The starting design is a 93-residue helical minibinder directed at a BLUF domain-containing protein. All structures and binding effects here come from computed models of the complex, not from measurement.

Target sequence: MMAATTNAEASVLSVVYTSTAVVPFSRDDLFELLEHSRENNARDGLTGMLLYRGGRFLQVLEGPEDAVRTRIEAIRADERHERFGVLIEETADERHFPDWTMGFASDAASEGVPGYLTTFAGIDADDARAGADGAGADGPSPEAEAALRQLLGFFEDPANHVQ

Starting binder sequence: MSPISDEDVSRLIKFAKKVAKKIKDDESLRQDRQLLEQVAERLEEAKKEDDSEEREQTILAVIFLFIRILQKSDSPVELIKEFAKFLDKISKD

Modelled complex:
Amino acid sequence: MMAATTNAEASVLSVVYTSTAVVPFSRDDLFELLEHSRENNARDGLTGMLLYRGGRFLQVLEGPEDAVRTRIEAIRADERHERFGVLIEETADERHFPDWTMGFASDAASEGVPGYLTTFAGIDADDARAGADGAGADGPSPEAEAALRQLLGFFEDPANHVQ
Amino acid sequence: MSPISDEDVSRLIKFAKKVAKKIKDDESLRQDRQLLEQVAERLEEAKKEDDSEEREQTILAVIFLFIRILQKSDSPVELIKEFAKFLDKISKD
Repeated sequence: MMAATTNAEASVLSVVYTSTAVVPFSRDDLFELLEHSRENNARDGLTGMLLYRGGRFLQVLEGPEDAVRTRIEAIRADERHERFGVLIEETADERHFPDWTMGFASDAASEGVPGYLTTFAGIDADDARAGADGAGADGPSPEAEAALRQLLGFFEDPANHVQ
Repeated sequence: MSPISDEDVSRLIKFAKKVAKKIKDDESLRQDRQLLEQVAERLEEAKKEDDSEEREQTILAVIFLFIRILQKSDSPVELIKEFAKFLDKISKD
């Protein structure tokens, strides 16, 4: 029964990992990293998200297993970071971030990197599906959006939270 | 990250388990629930072994899973808001 085997061919490897920048990334460094990541992901059929806080990366990559594992090995070998660790590895039936070649969030106190919400609102999708999906206001409720901002504030520099 | 007491880690574990329970009937979140339960177990183990790096990594995994869940559902929003307030409190110490 080959026709009903949508399981394995639809399988997606999703890997969440963390690492520490050897030298903290500036805003320009992060934009360059995002641009390259988005280009590479689009070429290789990958999607994902990047979070950056005080020198620490948290990333997810999703896609065909071979492509994900190849990219992970290249990332692990990148000398700009260290202490690479896989937090979650799962085989899923579908992507968790199917519309994001690379979503982005960073501590907002660091040089005014574009807002977190802008990334989640499809900053990379404004060319591809601009406005059409947002007309219905089907995004997170105001309460969910506030909770998201509070969670993502954890990635902000702790010193900025107090002072 | 500042050192997190065993009591604070226990609170984080309870939040993870409460959210997992809150979403248990939502089939679209089944995998998120399973992962959240696995991560809660990792955090319990990291607490017992006093492994501060594993604690930090596992807390990041909880935060990431909560972000993922909120993209799909409002049902645990009050619990996640309480969690976020608690995180903010302990990150200042």

The binder's third helix lies between the target's sheet and a helix near its C-terminus. Binder Phe64 rests on the sheet at Val16, Leu58 and Val60, while binder Leu60, Ile63, Ile67 and Leu70 line the target helix from Ala147 to Phe155. The binder's second helix touches the sheet's edge, and its fourth flanks the target helix. This design is the first lead, and every mutation below is in the binder.

## Step 1: positions 1, 56 and 60

With Met1 to Phe, Glu56 to Asn and Leu60 to Pro, binding probably deteriorates sharply. The variant has no reliable docked position. In the current lead, Met1 touches target Phe154, Glu56 pairs with target Arg56, and Leu60 rests on target Phe154 and Phe155. Proline tends to break helices, making it a suspect, though the three effects cannot be separated.

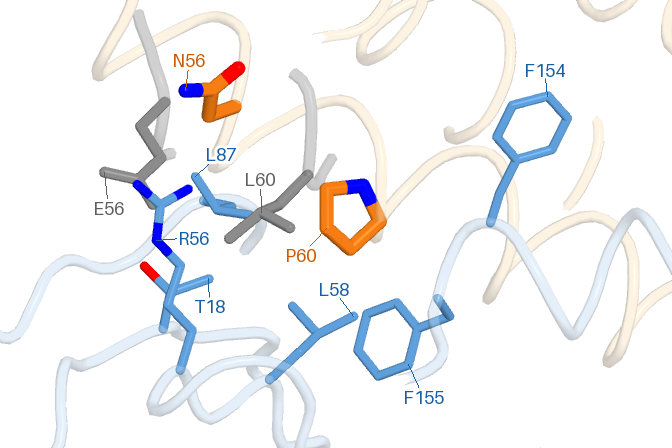
Leu60 to Pro and Glu56 to Asn near target Arg56, Phe154 and Phe155, with old side chains gray, new ones orange and target residues blue. In every panel, a dashed line is a polar contact in that particular model; the text follows the consensus of the predictions, so the two can differ.

## Step 2: positions 42, 71 and 78

After Arg42 to Gln, Gln71 to Glu and Glu78 to Lys, the binder shows a large predicted loss in affinity, and its placement becomes uncertain. Lys78 should relieve repulsion from target Glu143. However, Arg42's hydrogen bond to the backbone of target Leu87 is put at risk, and position 71 brings a charge near hydrophobic target Phe120 and Leu148.

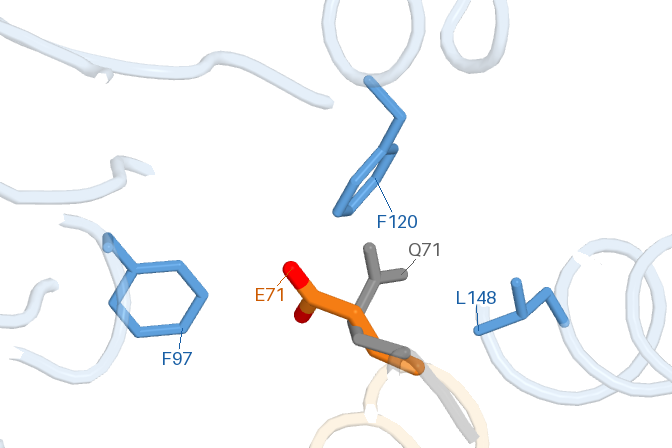
Gln71 to Glu, overlaid on the earlier pose, near target Phe97, Phe120 and Leu148.

## Step 3: position 70

If Leu70 to Asp goes ahead, the current lead is expected to remain the better binder. Leucine sits against target Ala147 and Leu148, whereas aspartate only grazes target Ser141. The binder shifts, gaining some contacts but losing hydrogen bonds to target Glu90 and Ser141. A short, charged side chain apparently suits this nonpolar patch poorly.

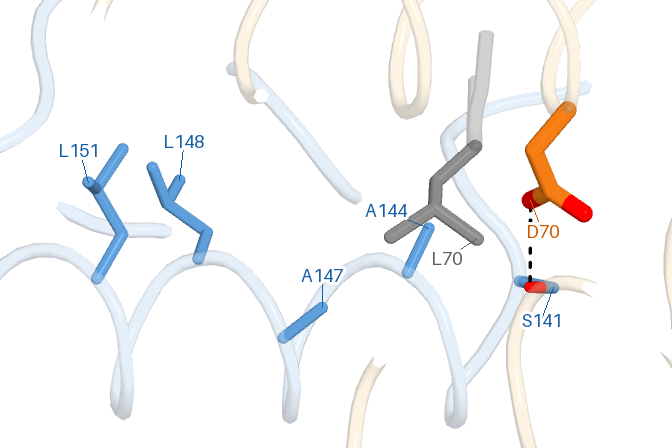
Leu70 to Asp near target Ser141, Ala147 and Leu148.

## Step 4: positions 60, 74 and 84

For the variant with Leu60 to Ala, Asp74 to Pro and Ala84 to Ser, binding probably weakens greatly. No convincing complex emerges. Alanine offers the target's phenylalanines less surface, proline cannot reproduce Asp74's hydrogen bond to target Ser141, and serine adds polarity against target Gln150. Any of these could contribute.

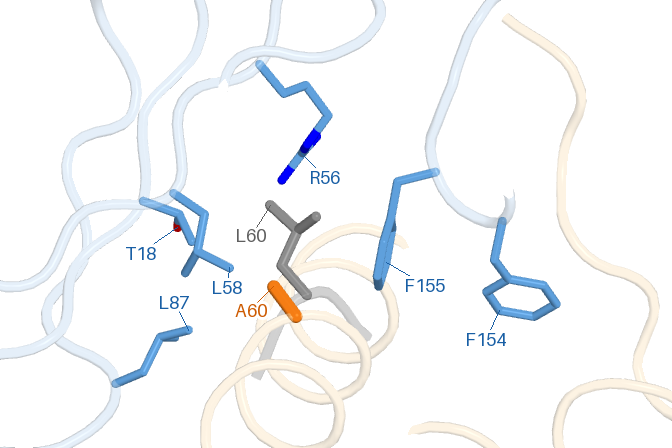
Leu60 to Ala near target Leu58, Phe154 and Phe155.

## Step 5: positions 56, 70 and 84

After Glu56 to Ser, Leu70 to Val and Ala84 to Met, predicted affinity falls far below the current lead's. The model cannot settle on a binding mode. Serine gives up the charge pairing with target Arg56, valine has less reach toward target Leu148, and methionine may crowd target Gln150.

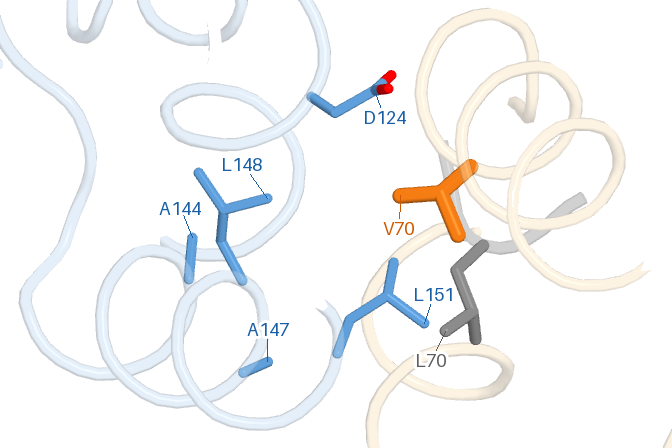
Leu70 to Val near target Ala144, Ala147 and Leu148.

## Step 6: position 63

If Ile63 to Leu goes ahead, the current lead is predicted to be much the better binder. Isoleucine nestles among target Leu151, Phe154 and Phe155, but the leucine variant cannot be placed with confidence. The two side chains differ only in branching, so exact shape may matter here, although the contacts do not explain so large an effect.

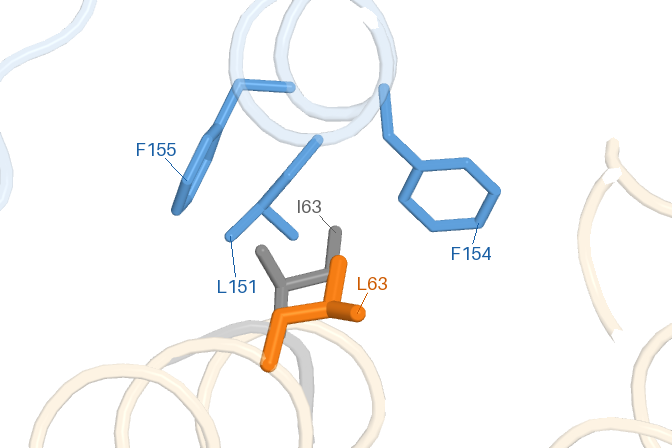
Ile63 to Leu beside target Leu151, Phe154 and Phe155.

## Step 7: positions 31, 60 and 74

With Gln31 to Ser, Leu60 to Met and Asp74 to Ser, binding probably deteriorates severely. The docking is again unreliable. The shorter serines may miss the hydrogen bonds that Gln31 makes to target Glu90 and Thr91 and that Asp74 makes to target Ser141. Methionine keeps position 60 hydrophobic but is more flexible than leucine.

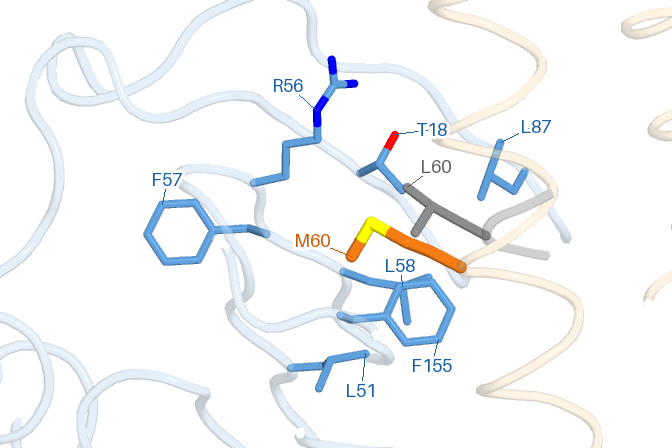
Leu60 to Met near target Leu51, Leu58 and Phe155.

## Step 8: positions 31, 56 and 57

After Gln31 to Asn, Glu56 to Tyr and Gln57 to Asp, the binder shows a predicted gain in affinity. Asn31 keeps the hydrogen bond to target Glu90 but lets go of target Thr91 and Ala92. Tyr56 lies against target Arg56, and the salt bridge to that arginine passes from binder position 56 to Asp57.

Asp57 also hydrogen-bonds to target Thr18 and retains glutamine's contact with target Leu87. Giving the arginine both an aromatic neighbor and an acidic partner plausibly helps, but no mutation can be credited alone. All three are carried forward in the new lead.

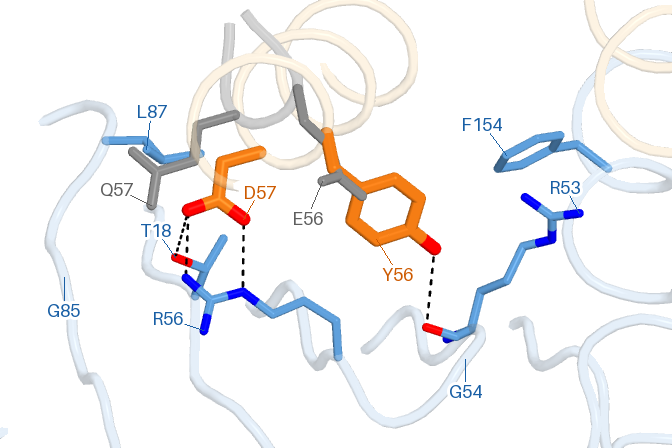
Gln57 to Asp and Glu56 to Tyr near target Thr18, Arg56 and Leu87.

## Step 9: positions 80, 81 and 87

If Ile80 to Asn, Lys81 to Arg and Leu87 to Phe go ahead, the current lead is expected to bind far better than the variant. Position 80 leaves target Leu151 for Glu143, and position 81 loses target Ala147 without finding a stable partner. Phe87 extends its reach from target Phe154 to Gln150 and Leu151, but the binder shifts and its hydrogen bond to target Ser141 breaks. The fourth helix seems to sit less well overall.

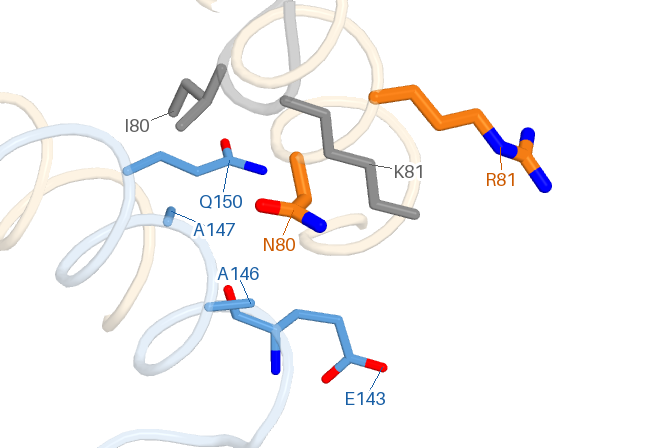
Ile80 to Asn and Lys81 to Arg, with the old binder overlaid on the new pose, near target Glu143, Ala147 and Gln150.

## Step 10: position 67

For the Ile67 to Arg variant, binding probably weakens. Arginine keeps isoleucine's contact with target Leu148, adds target Phe97 and Phe120, and hydrogen-bonds to the backbone of target Thr119. Meanwhile, binder Leu70 and Lys81 both lose target Ala147. The new contacts may not repay the cost of fitting a long, charged side chain into hydrophobic surroundings.

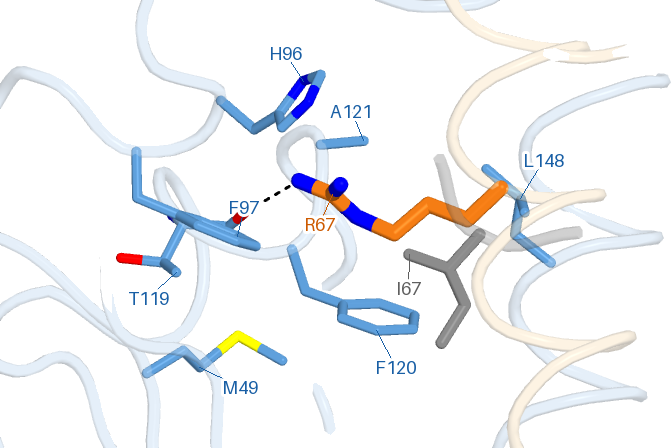
Ile67 to Arg among target Phe97, Thr119, Phe120 and Leu148.

## Step 11: positions 57, 68 and 85

After Asp57 to Trp, Arg68 to Tyr and Lys85 to Gln, the binder shows a steep predicted drop in affinity, with no dependable pose. Lys85 only brushes target Gln150, but the other two mutations remove the charges behind salt bridges: Asp57 with target Arg56, and Arg68 with target Glu90. Aromatic rings can replace neither pairing, which may explain the result.

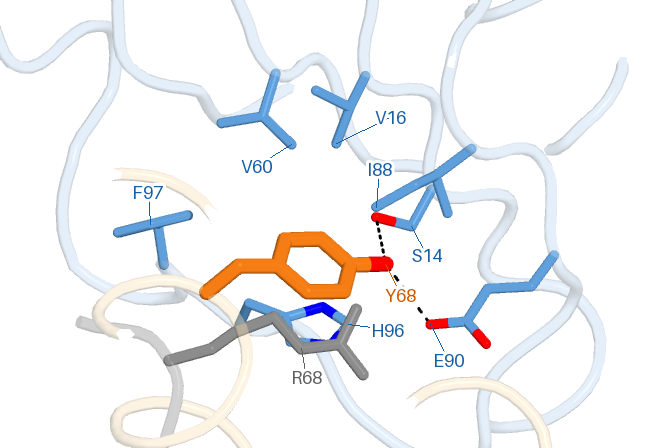
Arg68 to Tyr near target Glu90, His96 and Phe97.

## Step 12: position 91

If Ser91 to Arg goes ahead, the current lead is predicted to stay well ahead as a binder. Serine fits against target Phe154, while arginine only skims it and target Gly153. Binder Leu70 and Lys81 also lose target Ala147, suggesting that bulk here disturbs the seating farther along the interface.

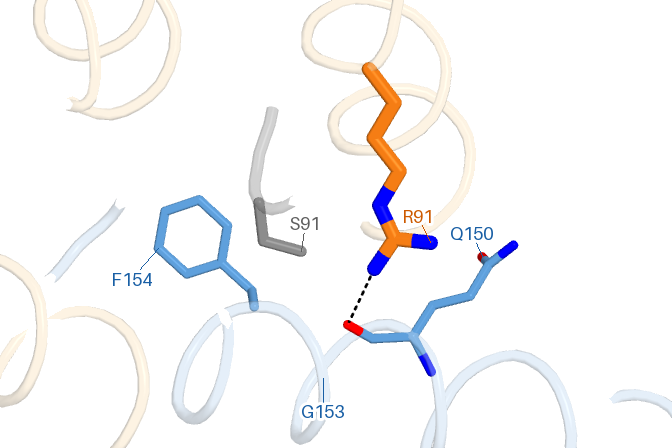
Ser91 to Arg, with the old binder overlaid on the new pose, near target Gly153 and Phe154.

## Step 13: positions 60, 68 and 84

With Leu60 to Ile, Arg68 to Tyr and Ala84 to Leu, binding probably suffers badly. The binder's position is unresolved. Isoleucine changes the shape presented to target Leu58 and Phe155, and leucine may overfill the space by target Gln150 and Leu151. Tyr68 again forfeits the salt bridge to target Glu90, though it is never tested alone.

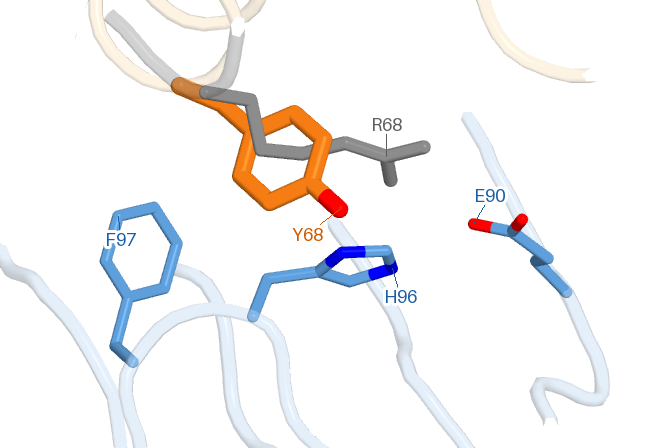
Arg68 to Tyr, overlaid on the earlier pose, beside target Glu90, His96 and Phe97.

## Step 14: positions 64, 67 and 70

After Phe64 to Ala, Ile67 to Val and Leu70 to Phe, the binder shows a large computed loss in affinity and no credible docking. Alanine removes the ring that covers target Val16, Leu58, Val60 and Phe97, probably leaving a cavity. Valine also trims the side chain facing target Leu148, while phenylalanine may be too big beside target Ala144 and Ala147.

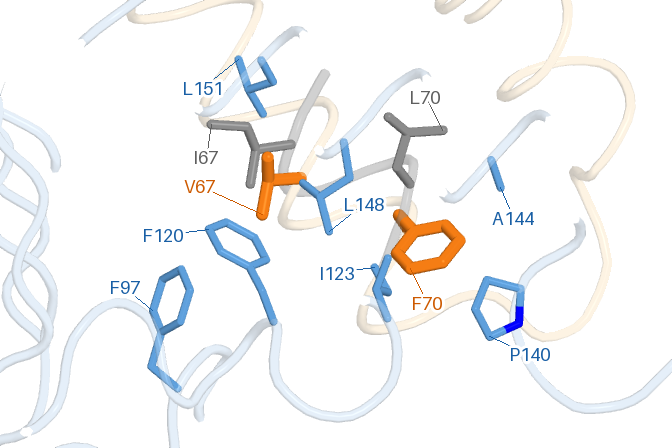
Ile67 to Val and Leu70 to Phe near target Phe97, Ala144 and Leu148.

## Step 15: positions 57, 67 and 84

If Asp57 to Glu, Ile67 to Leu and Ala84 to His go ahead, the current lead is expected to be by far the stronger binder. The variant yields no trustworthy arrangement. Glutamate keeps the charge but may overshoot target Thr18 and Arg56, leucine alters the branching against target Leu148, and histidine adds bulk against target Gln150 and Leu151.

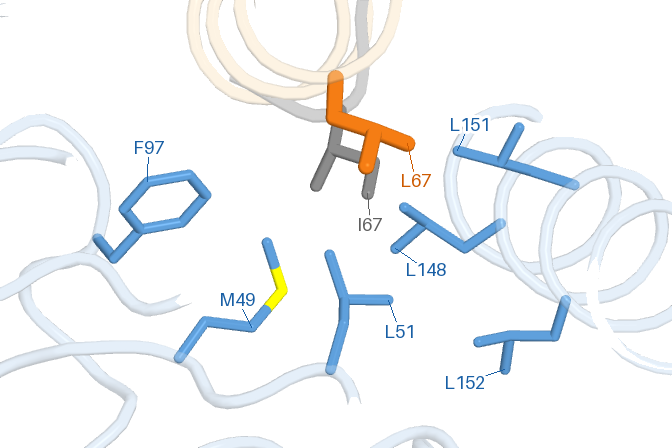
Ile67 to Leu near target Met49, Phe97, Leu148 and Leu152.

## Step 16: position 64

For the Phe64 to Tyr variant, binding probably improves. The ring stays on target Val16, Val60 and Phe97 and trades target Leu58 for Ile88. No hydrogen bond appears for the hydroxyl, so the benefit may come from a better-seated ring. This mutation is carried forward.

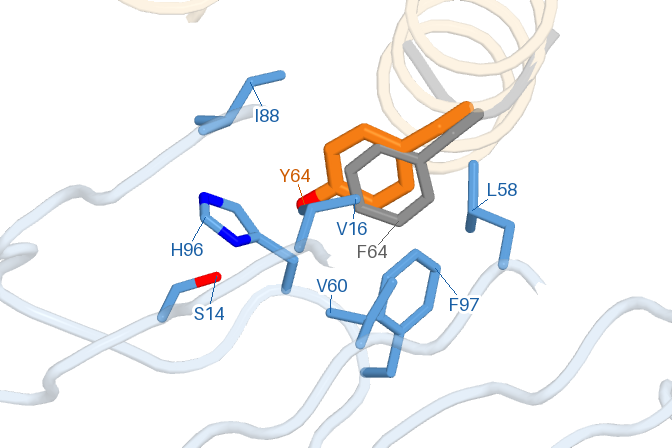
Phe64 to Tyr among target Val16, Val60, Ile88 and Phe97.

## What the predictions favor

The best design combines Gln31 to Asn, Glu56 to Tyr, Gln57 to Asp and Phe64 to Tyr. Its modelled interface is confident, and it is predicted to bind far better than the starting design.

Final binder sequence: MSPISDEDVSRLIKFAKKVAKKIKDDESLRNDRQLLEQVAERLEEAKKEDDSEERYDTILAVIYLFIRILQKSDSPVELIKEFAKFLDKISKD

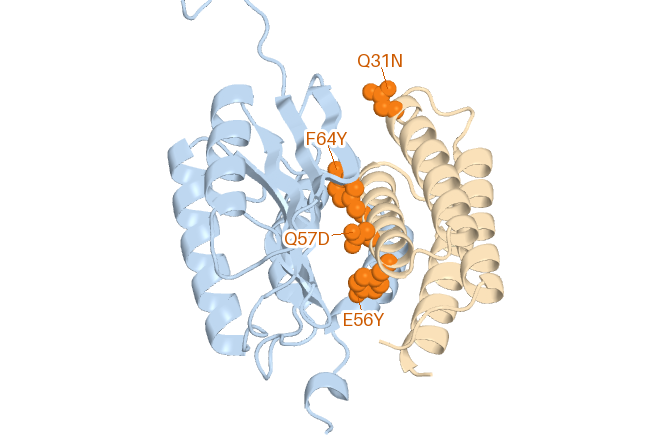
The whole final complex, with the target pale blue, the binder pale orange and side chains that differ from the start as orange spheres.

The predictions favor a closely fitted hydrophobic face on the binder's third helix. Position 64 takes an aromatic ring against the target sheet, with tyrosine preferred to phenylalanine. Single mutations support keeping Ile63 against target Leu151, Phe154 and Phe155, and Ile67 and Leu70 around target Leu148. Leu60 is also retained, though its replacements are only tested in combination.

At the rim, the favored design meets target Arg56 with Tyr56 and Asp57, and target Glu90 and His96 with Arg68. Small residues at binder positions 84 and 91 lie against the target helix. Apart from position 91, the evidence for these choices comes from grouped mutations.

The models argue against charge at positions 67 and 70, arginine at 91 and even a change of branching at 63. Extra contacts are no guarantee of better predicted binding when they come with lost contacts elsewhere.